# Fitting a Minibinder to a Four-Helix Bundle

The target is a four-helix bundle protein, and the sequence used here may represent one domain of it. Its binding site combines a stretch rich in charged residues, a short loop bearing a phenylalanine, and a neighboring, largely nonpolar patch of helix.

Target sequence: MPEAVNKKITGYRDLDVYQNLFRLMTVIITKVIIKLPKEEKFDLVSQMRRASKACPALLAEGFAKRYQKKHWSKYLDDCLGECNEMIHHLEAIIALYSQYYQSKQSLEMLIDQYDKCSRQLTKLKQSWVNYHKNDS

The binder is a 63-residue minibinder that meets this site with two helices.

Starting sequence: MTEKDRIQLLNLAYKIARYRELMIEFLESGDTSEEAQNDFKEYKEFHQGFIKRFNELAKRVSQ

Predicted complex (target, then binder):
């Protein structure tokens, strides 16, 4: 039995990492990408909007299939990939566009939060490895 | 050349390639909508600007 699921989990909204990724998505869309220069409209803005939305969406879709080891694991891996993409984009903002933001620290906090989500996803994936062995 | 200049040159080179790709995608799509036509005009403007900025920066840092 996965130790990480001690608490009552009845839907994907109960996952801590889902709540964190959803909140991060709203910050990216409402506070971060709106400050990028117009020439990023079709590139960095578009890419970050897509990736930030993909993170919680992959969890919502994958959760319905969590008892199917192959499917759940794939959605968790895909979500992890989107988190790494967001970290990369935030680092690019720091390198190229830090002048548009009040502080570098606020962007670094977002990077840290996505990195924490990556670790939560890895832990969640590992806790379900043992569950699938017991129920296979 | 400074670290900042190097990062800017790489970014401009990426943008040139990216906006060229967007222009090709538009031409291949056959999309005739006003929105797509207006986006294509912006692709061209940004693409030309990136080329100009790349050439200017490359000349400056090679001296």
């Amino acid at each position: 039995m996965p130790e990480a699921v001690n608490k009552k989990i009845t839907g994907y909204r109960d996952l801590d990492v889902y709540q964190n990724l959803f909140r991060l998505m709203t910050v990216i869309i409402t506070k971060v990408i709106i400050k990028l220069p117009k020439e990023e409209k079709f590139d960095l803005v578009s890419q970050m909007r897509r990736a930030s939305k993909a993170c919680p969406a992959l969890l919502a879709e994958g959760f319905a299939k969590r008892y199917q080891k192959k499917h759940w694991s794939k959605y968790l891996d895909d979500c992890l990939g989107e988190c790494n993409e967001m970290i990369h984009h935030l680092e690019a903002i720091i390198a190229l566009y830090s002048q548009y933001y009040q502080s570098k620290q606020s962007l670094e906090m977002l990077i840290d939060q996505y990195d924490k989500c990556s670790r939560q996803l890895t832990k969640l994936k590992q806790s379900w490895v043992n569950y699938h062995k017991n129920d296979s | 050349m400074t670290e900042k200049d190097r990062i800017q040159l790489l970014n401009l080179a990426y943008k040139i390639a990216r906006y060229r790709e967007l222009m090709i995608e538009f031409l291949e799509s056959g999309d005739t909508s006003e929105e797509a036509q207006n986006d294509f005009k912006e692709y061209k403007e940004f693409h030309q600007g990136f080329i100009k900025r790349f050439n200017e920066l490359a000349k400056r840092v090679s001296q």

Binder helix 1 supplies mostly polar contacts. Its Tyr14 hydrogen-bonds to target Asp43, its Lys15 forms salt bridges with target Glu40 and Asp43, and its Arg18 also pairs with that aspartate. Binder helix 2 lays aromatic side chains against target Lys38, Glu39 and Phe42, while its Glu42 and Arg53 form salt bridges with target Lys41 and Glu39, respectively.

All structures and binding effects described here are computed estimates, and none has been tested by experiment. Each variant is made from, and compared with, the parent sequence, meaning the best design so far. Mutations always refer to the binder.

## The surface around target Phe42 and Asp43

Predicted binding after K15R+F46W is worse than that of the parent sequence. In the parent, binder Lys15 bridges target Glu40 and Asp43, and binder Phe46 rests against target Lys38, Glu39 and Phe42. Both mutations keep the chemical class but add bulk, which may fit poorly here. The variant cannot be placed reliably on the target, so its new contacts are unknown.

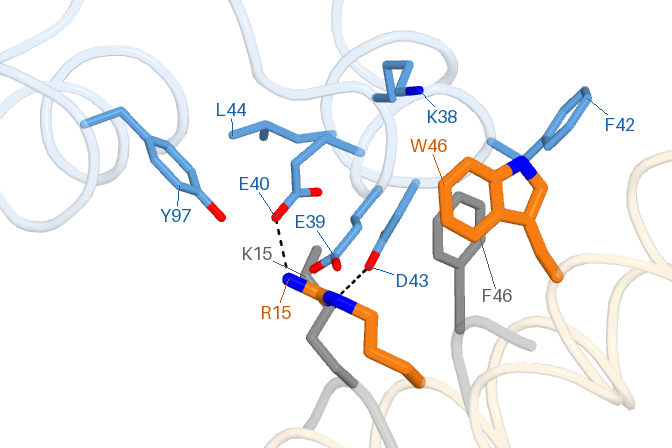
K15R+F46W, with old side chains in gray, new ones in orange, and target residues, including Glu39, Glu40, Phe42 and Asp43, in blue. Each close-up shows one of several predicted models, with close polar atoms joined by dashes; the text follows the consensus of the predictions, so the two can differ.

The K15R+Y19N+F50N variant is predicted to bind the target worse than the parent. Binder Tyr19 originally touches target Phe42 and hydrogen-bonds to the backbone of target Glu39, a residue that binder Phe50 also covers. Asparagine offers much less packing surface than either ring, a plausible cost. With no dependable model of the complex, however, none of the three mutations can be singled out.

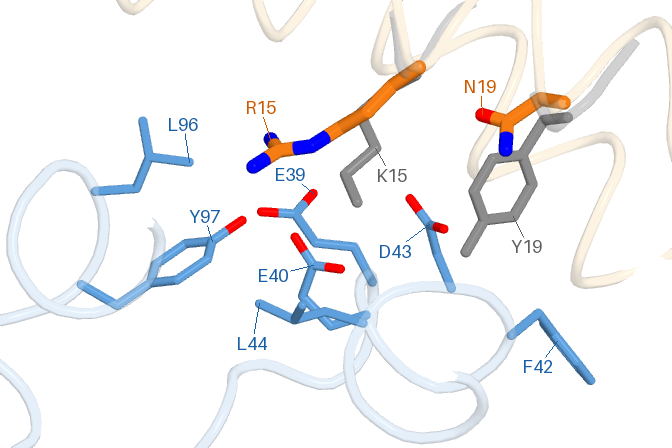
K15R and Y19N, with the variant overlaid on the parent's pose, near target Glu39, Glu40, Phe42 and Asp43.

In terms of modeled binding, R18Y+L22M+F46E is a step backward. It removes the charge that binder Arg18 presents to target Asp43, alters a leucine that grazes target Phe42, and replaces the ring of binder Phe46 with a carboxylate. These changes seem ill suited to an acidic site with an aromatic center, although the variant's binding geometry is uncertain. The starting design remains the parent.

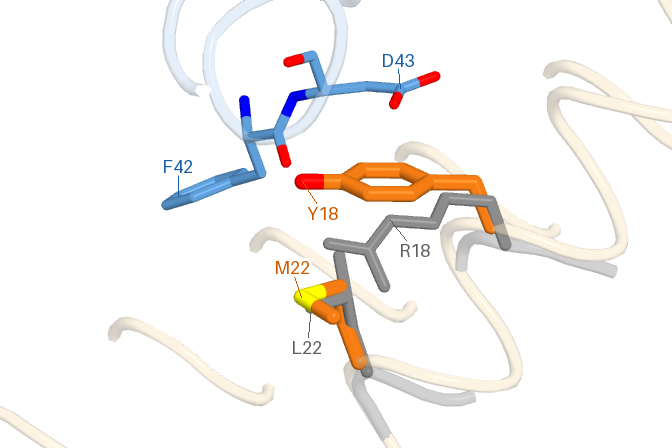
R18Y and L22M beside target Phe42 and Asp43, with the variant superimposed on the parent's pose.

Computationally, the binder carrying Y14R+Y43I binds more favorably than the parent. Binder Arg14 forms a salt bridge with target Asp43 in place of the tyrosine's hydrogen bond and packing, while binder Arg18 loses its own bridge to that residue. Binder Ile43 lies against target Phe42 as the tyrosine did, so this contact does not require a ring. Either mutation could account for the gain, and both are carried forward.

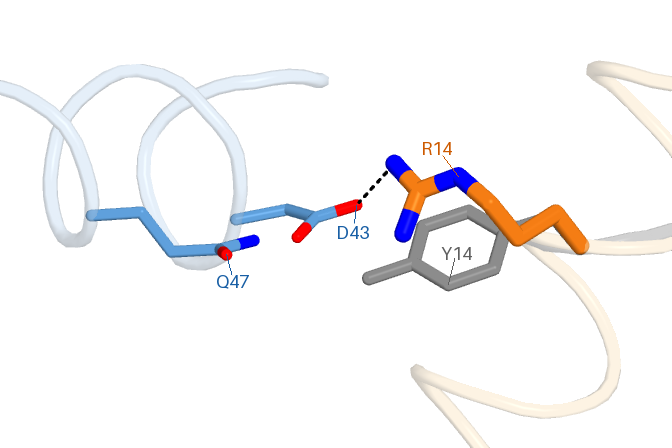
Y14R with target Asp43 and Gln47.

The I16T variant is expected to bind less tightly than this new parent. Neither isoleucine nor threonine at binder position 16 makes a lasting contact with the target, yet the salt bridge from binder Arg14 to target Asp43 disappears. An indirect effect on helix 1 in this parent is possible, but the contacts do not establish a cause.

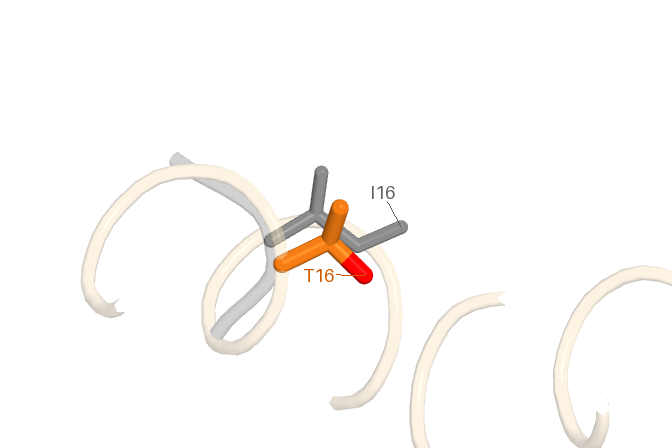
I16T, with no target residue near enough to be drawn.

## The Lys41 edge of the target and the binder's framework

With E42V, computed binding is worse than that of the parent sequence. Binder Glu42 does two jobs, pairing with target Lys41 and lying against target Phe42. Valine is uncharged and shorter, and it only brushes the ring. The likely lesson is that a hydrophobic side chain gains little beside an aromatic residue if it cannot reach it, especially when a salt bridge is the price.

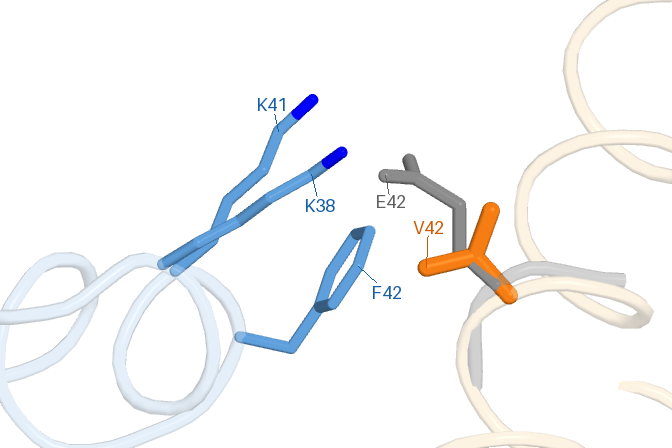
E42V with target Lys38, Lys41 and Phe42.

The L10I variant is predicted to bind about as well as the parent. Binder position 10 has no persistent contact with the target before or after the change, and exchanging leucine for its isomer preserves size and hydrophobicity. The mutation is not retained.

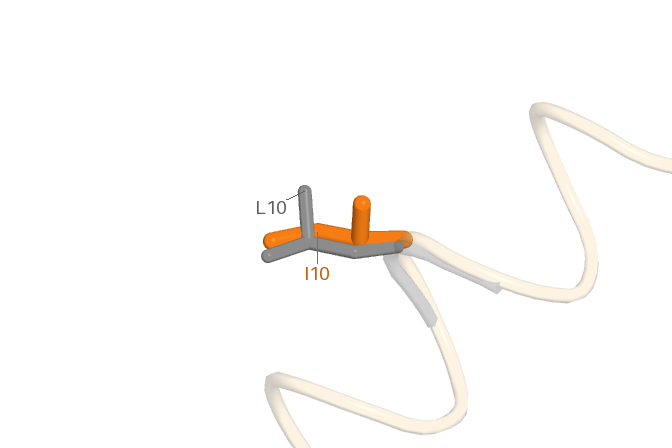
L10I, with no target residue within drawing range.

For predicted binding, D39H+E42A is a large step backward. Binder Asp39 and Glu42 both flank target Phe42 in the parent, and alanine cannot reproduce the glutamate's salt bridge to target Lys41. No reliable arrangement of the complex emerges. The result agrees with E42V in suggesting that the glutamate matters, but the share due to D39H cannot be separated.

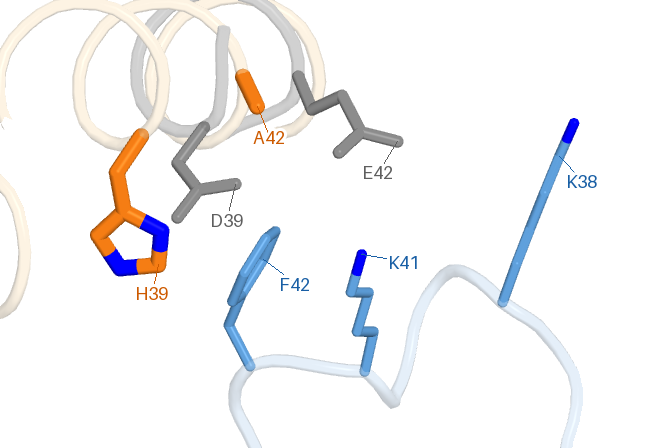
D39H+E42A with target Lys38, Lys41 and Phe42.

## The helical patch at target Leu96

In the calculations, the binder carrying Q8L+N11L+F26Y binds better than the parent. Binder Gln8 has no stable target contact, whereas Leu8 reaches target Leu96. Binder Leu11 keeps the contact that asparagine made with the same residue, now with a nonpolar side chain. Binder position 26 stays out of steady contact with either ring.

Elsewhere, binder Lys15 gains packing against target Glu40 and binder Tyr19 against target Asp43, while binder Arg14 loses its salt bridge, which is evidently dispensable here. Burying leucine against leucine is a reasonable explanation for the gain, though this variant isolates no single mutation. All three enter the parent sequence.

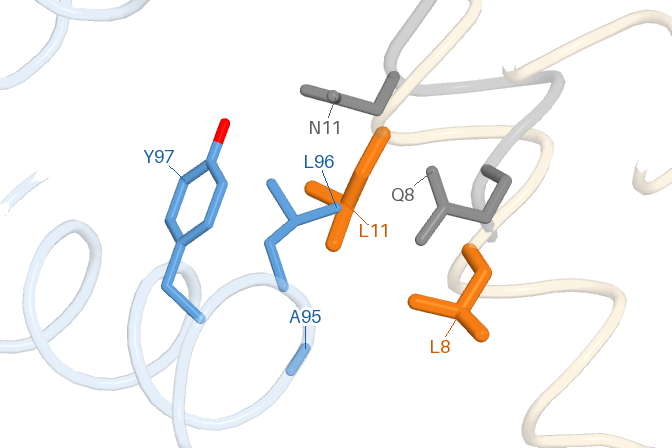
Q8L and N11L with target Ala95, Leu96 and Tyr97.

The L11A variant is modeled as binding less tightly than its parent. Binder Ala11 still meets target Leu96, and binder Lys15 now touches that residue too, but the salt bridge between binder Arg53 and target Glu39 is lost. A methyl group buries less surface than a leucine side chain, so the patch probably rewards filling the space as well as making contact. Binder Leu11 stays.

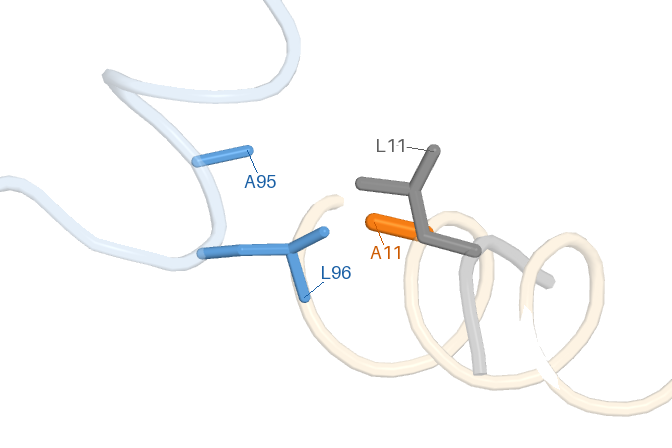
L11A with target Ala95 and Leu96.

## The target loop and the binder's periphery

Predicted binding after Y19H is far better than that of the parent sequence. Binder Tyr19 hydrogen-bonds to the backbone of target Glu39 and presses against target Phe42 and Asp43, whereas the smaller histidine only skims these residues. The gains appear elsewhere. Binder Arg18 now hydrogen-bonds to the backbone of target Phe42 and lies along target Gln47, and binder Arg53 hydrogen-bonds to target Tyr97.

One inference is that the smaller ring lets the helices settle into a position that suits both arginines. Small size is no guarantee, since the earlier variant containing Y19N fared worse, albeit with two other mutations. Y19H is carried forward.

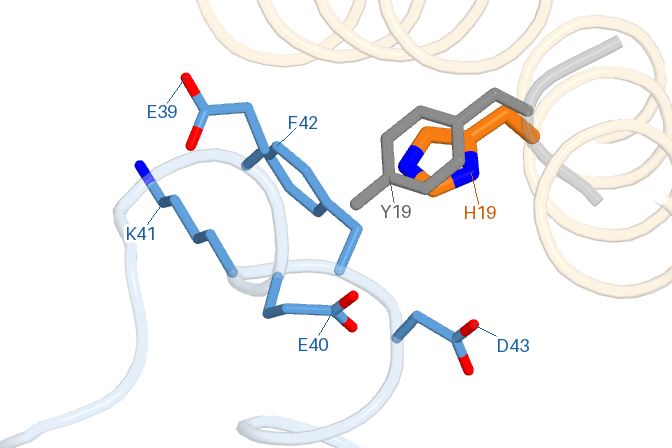
Y19H with target Glu39, Glu40, Lys41, Phe42 and Asp43.

The I16T+T32K+E35K variant is expected to bind about as well as the new parent. None of these binder positions engages the target steadily, before or after mutation. A salt bridge from binder Arg18 to target Asp43, present again in the parent, is lost without evident cost. I16T was unfavorable alone in an earlier parent, so its effect seems to depend on the surrounding sequence. The parent is kept.

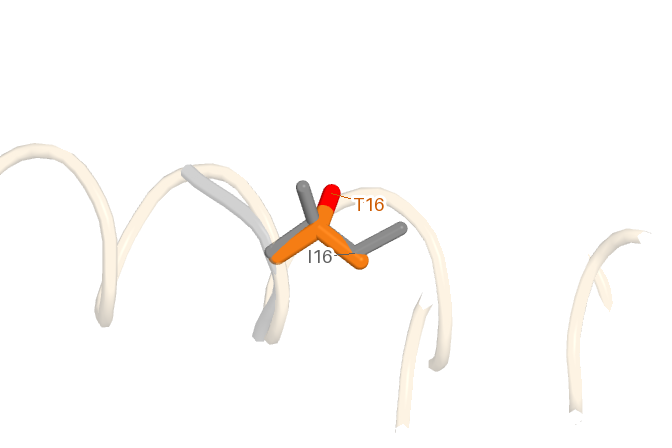
I16T from I16T+T32K+E35K, with no target residue close enough to show.

In terms of computed binding, L10I+T32K+E56A is neither a gain nor a loss. The changes at binder position 32, in the loop, and position 56, in helix 2, make the net charge more positive. None of the old or new side chains holds a target contact, which probably explains the indifference, and the mutations are set aside.

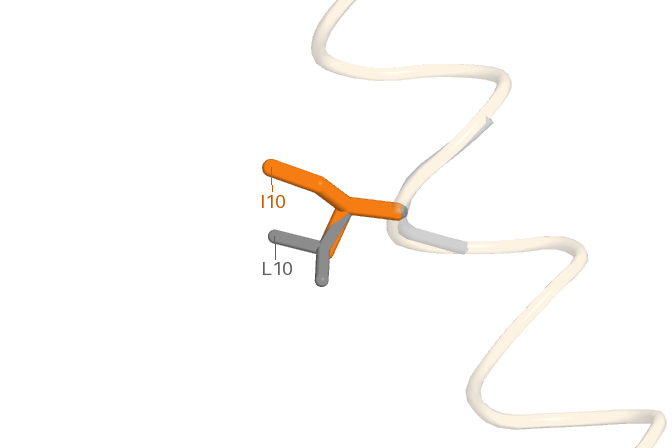
L10I from L10I+T32K+E56A, with no target residue near enough to appear.

Computationally, the binder carrying L10I+H47Q binds comparably to the parent. Neither histidine nor glutamine at binder position 47 makes a sustained target contact, and position 10 again makes none. The parent is unchanged.

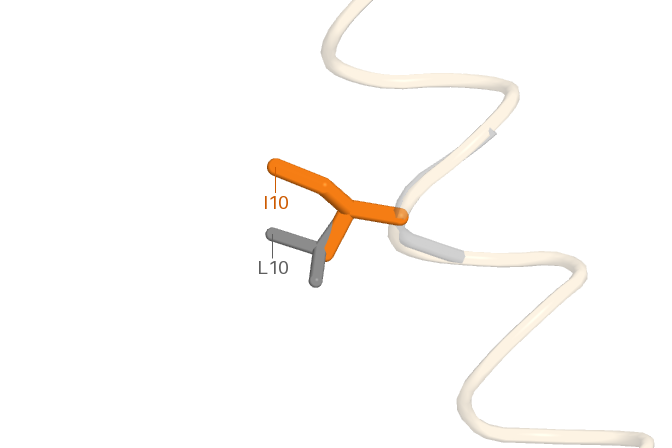
L10I from L10I+H47Q, with no target residue in drawing range.

## The surface at target Glu39 and outlying binder positions

The F50L variant is predicted to bind far less tightly than the parent. Binder Phe50 covers target Glu39, a contact that leucine fails to maintain. The hydrogen bond from binder Arg53 to target Tyr97 also goes, and a new one from binder Arg14 to target His88 apparently does not compensate. A glutamate has methylene groups on which a broad ring can rest, and leucine may lack the reach or shape to use them. Binder Phe50 is retained.

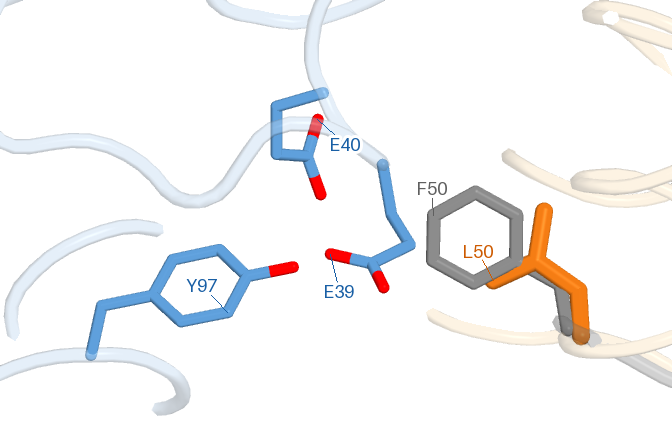
F50L with target Glu39, Glu40 and Tyr97.

Modeled binding after L10I+E35K+K52E is on par with that of the parent sequence. The two charge reversals in binder helix 2 cancel in net charge, and none of the three positions has a stable target contact in either form. The mutations are not adopted.

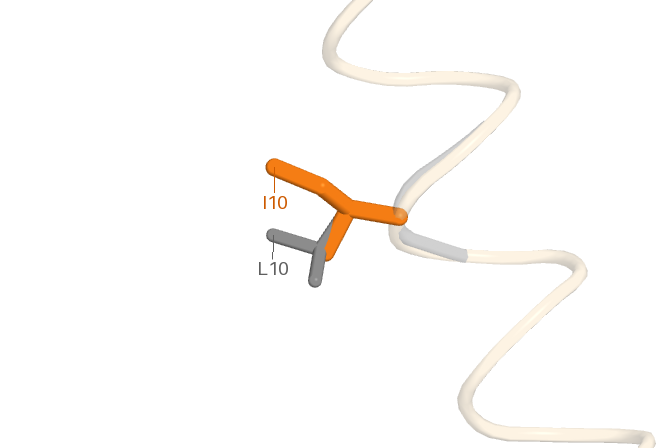
L10I from L10I+E35K+K52E, with no target residue close enough to draw.

The T32K+E35K+E56A variant binds about as well as the parent in the predictions. The mutated positions remain without steady target contacts, although binder Arg53 gains packing against target Tyr97. Added positive charge outside the interface thus seems to offer little, even against an acidic site. The parent stands.

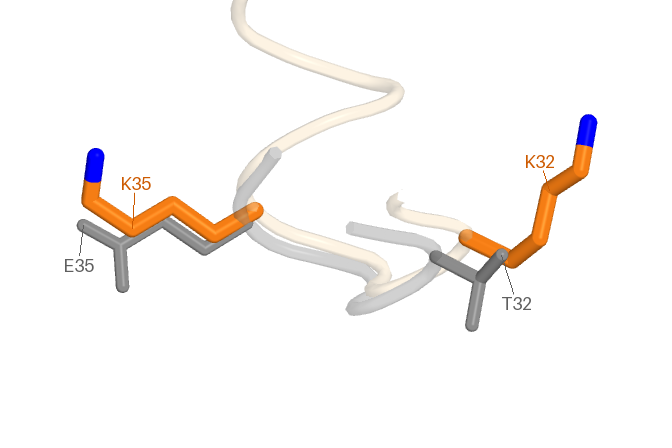
T32K and E35K, with no target residue near enough to be shown.

## The assembled interface

The best design is the one produced by Y19H. It carries Q8L+N11L+Y14R+Y19H+F26Y+Y43I relative to the start, its predicted binding is far better, and its interface is modeled with confidence.

Final sequence: MTEKDRILLLLLARKIARHRELMIEYLESGDTSEEAQNDFKEIKEFHQGFIKRFNELAKRVSQ

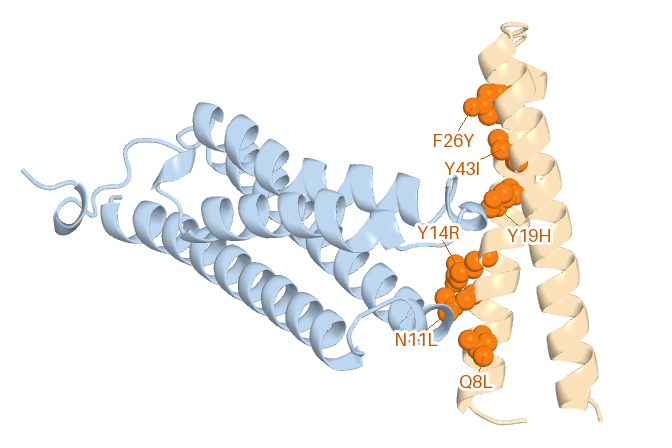
The whole final complex, with the target in pale blue, the binder in pale orange, and side chains that differ from the start as orange spheres.

The predictions favor a binder that covers two nonpolar features of the target. Leucines at binder positions 8 and 11 cover the patch formed by target Ala92, Ala95 and Leu96, while binder Leu22, Asp39, Glu42, Ile43 and Phe46 surround target Phe42. Beside these, the models prefer phenylalanine at binder position 50, resting on target Glu39, and histidine over tyrosine at binder position 19.

Charged side chains are favored where they have specific partners. Binder Lys15 pairs with target Glu40 and Asp43, and binder Glu42 with target Lys41. Binder Arg18 engages target Asp43 and the loop backbone, and binder Arg53 hydrogen-bonds to target Tyr97.

The predictions argue against shortening binder Leu11, removing the carboxylate of binder Glu42, or giving up the ring of binder Phe50. Replacements at binder positions 15, 18, 39 and 46 also warrant caution, though they were tested only in combinations, and threonine at position 16 can be costly despite lacking a steady target contact. Changing surface charge away from the interface brings no predicted benefit.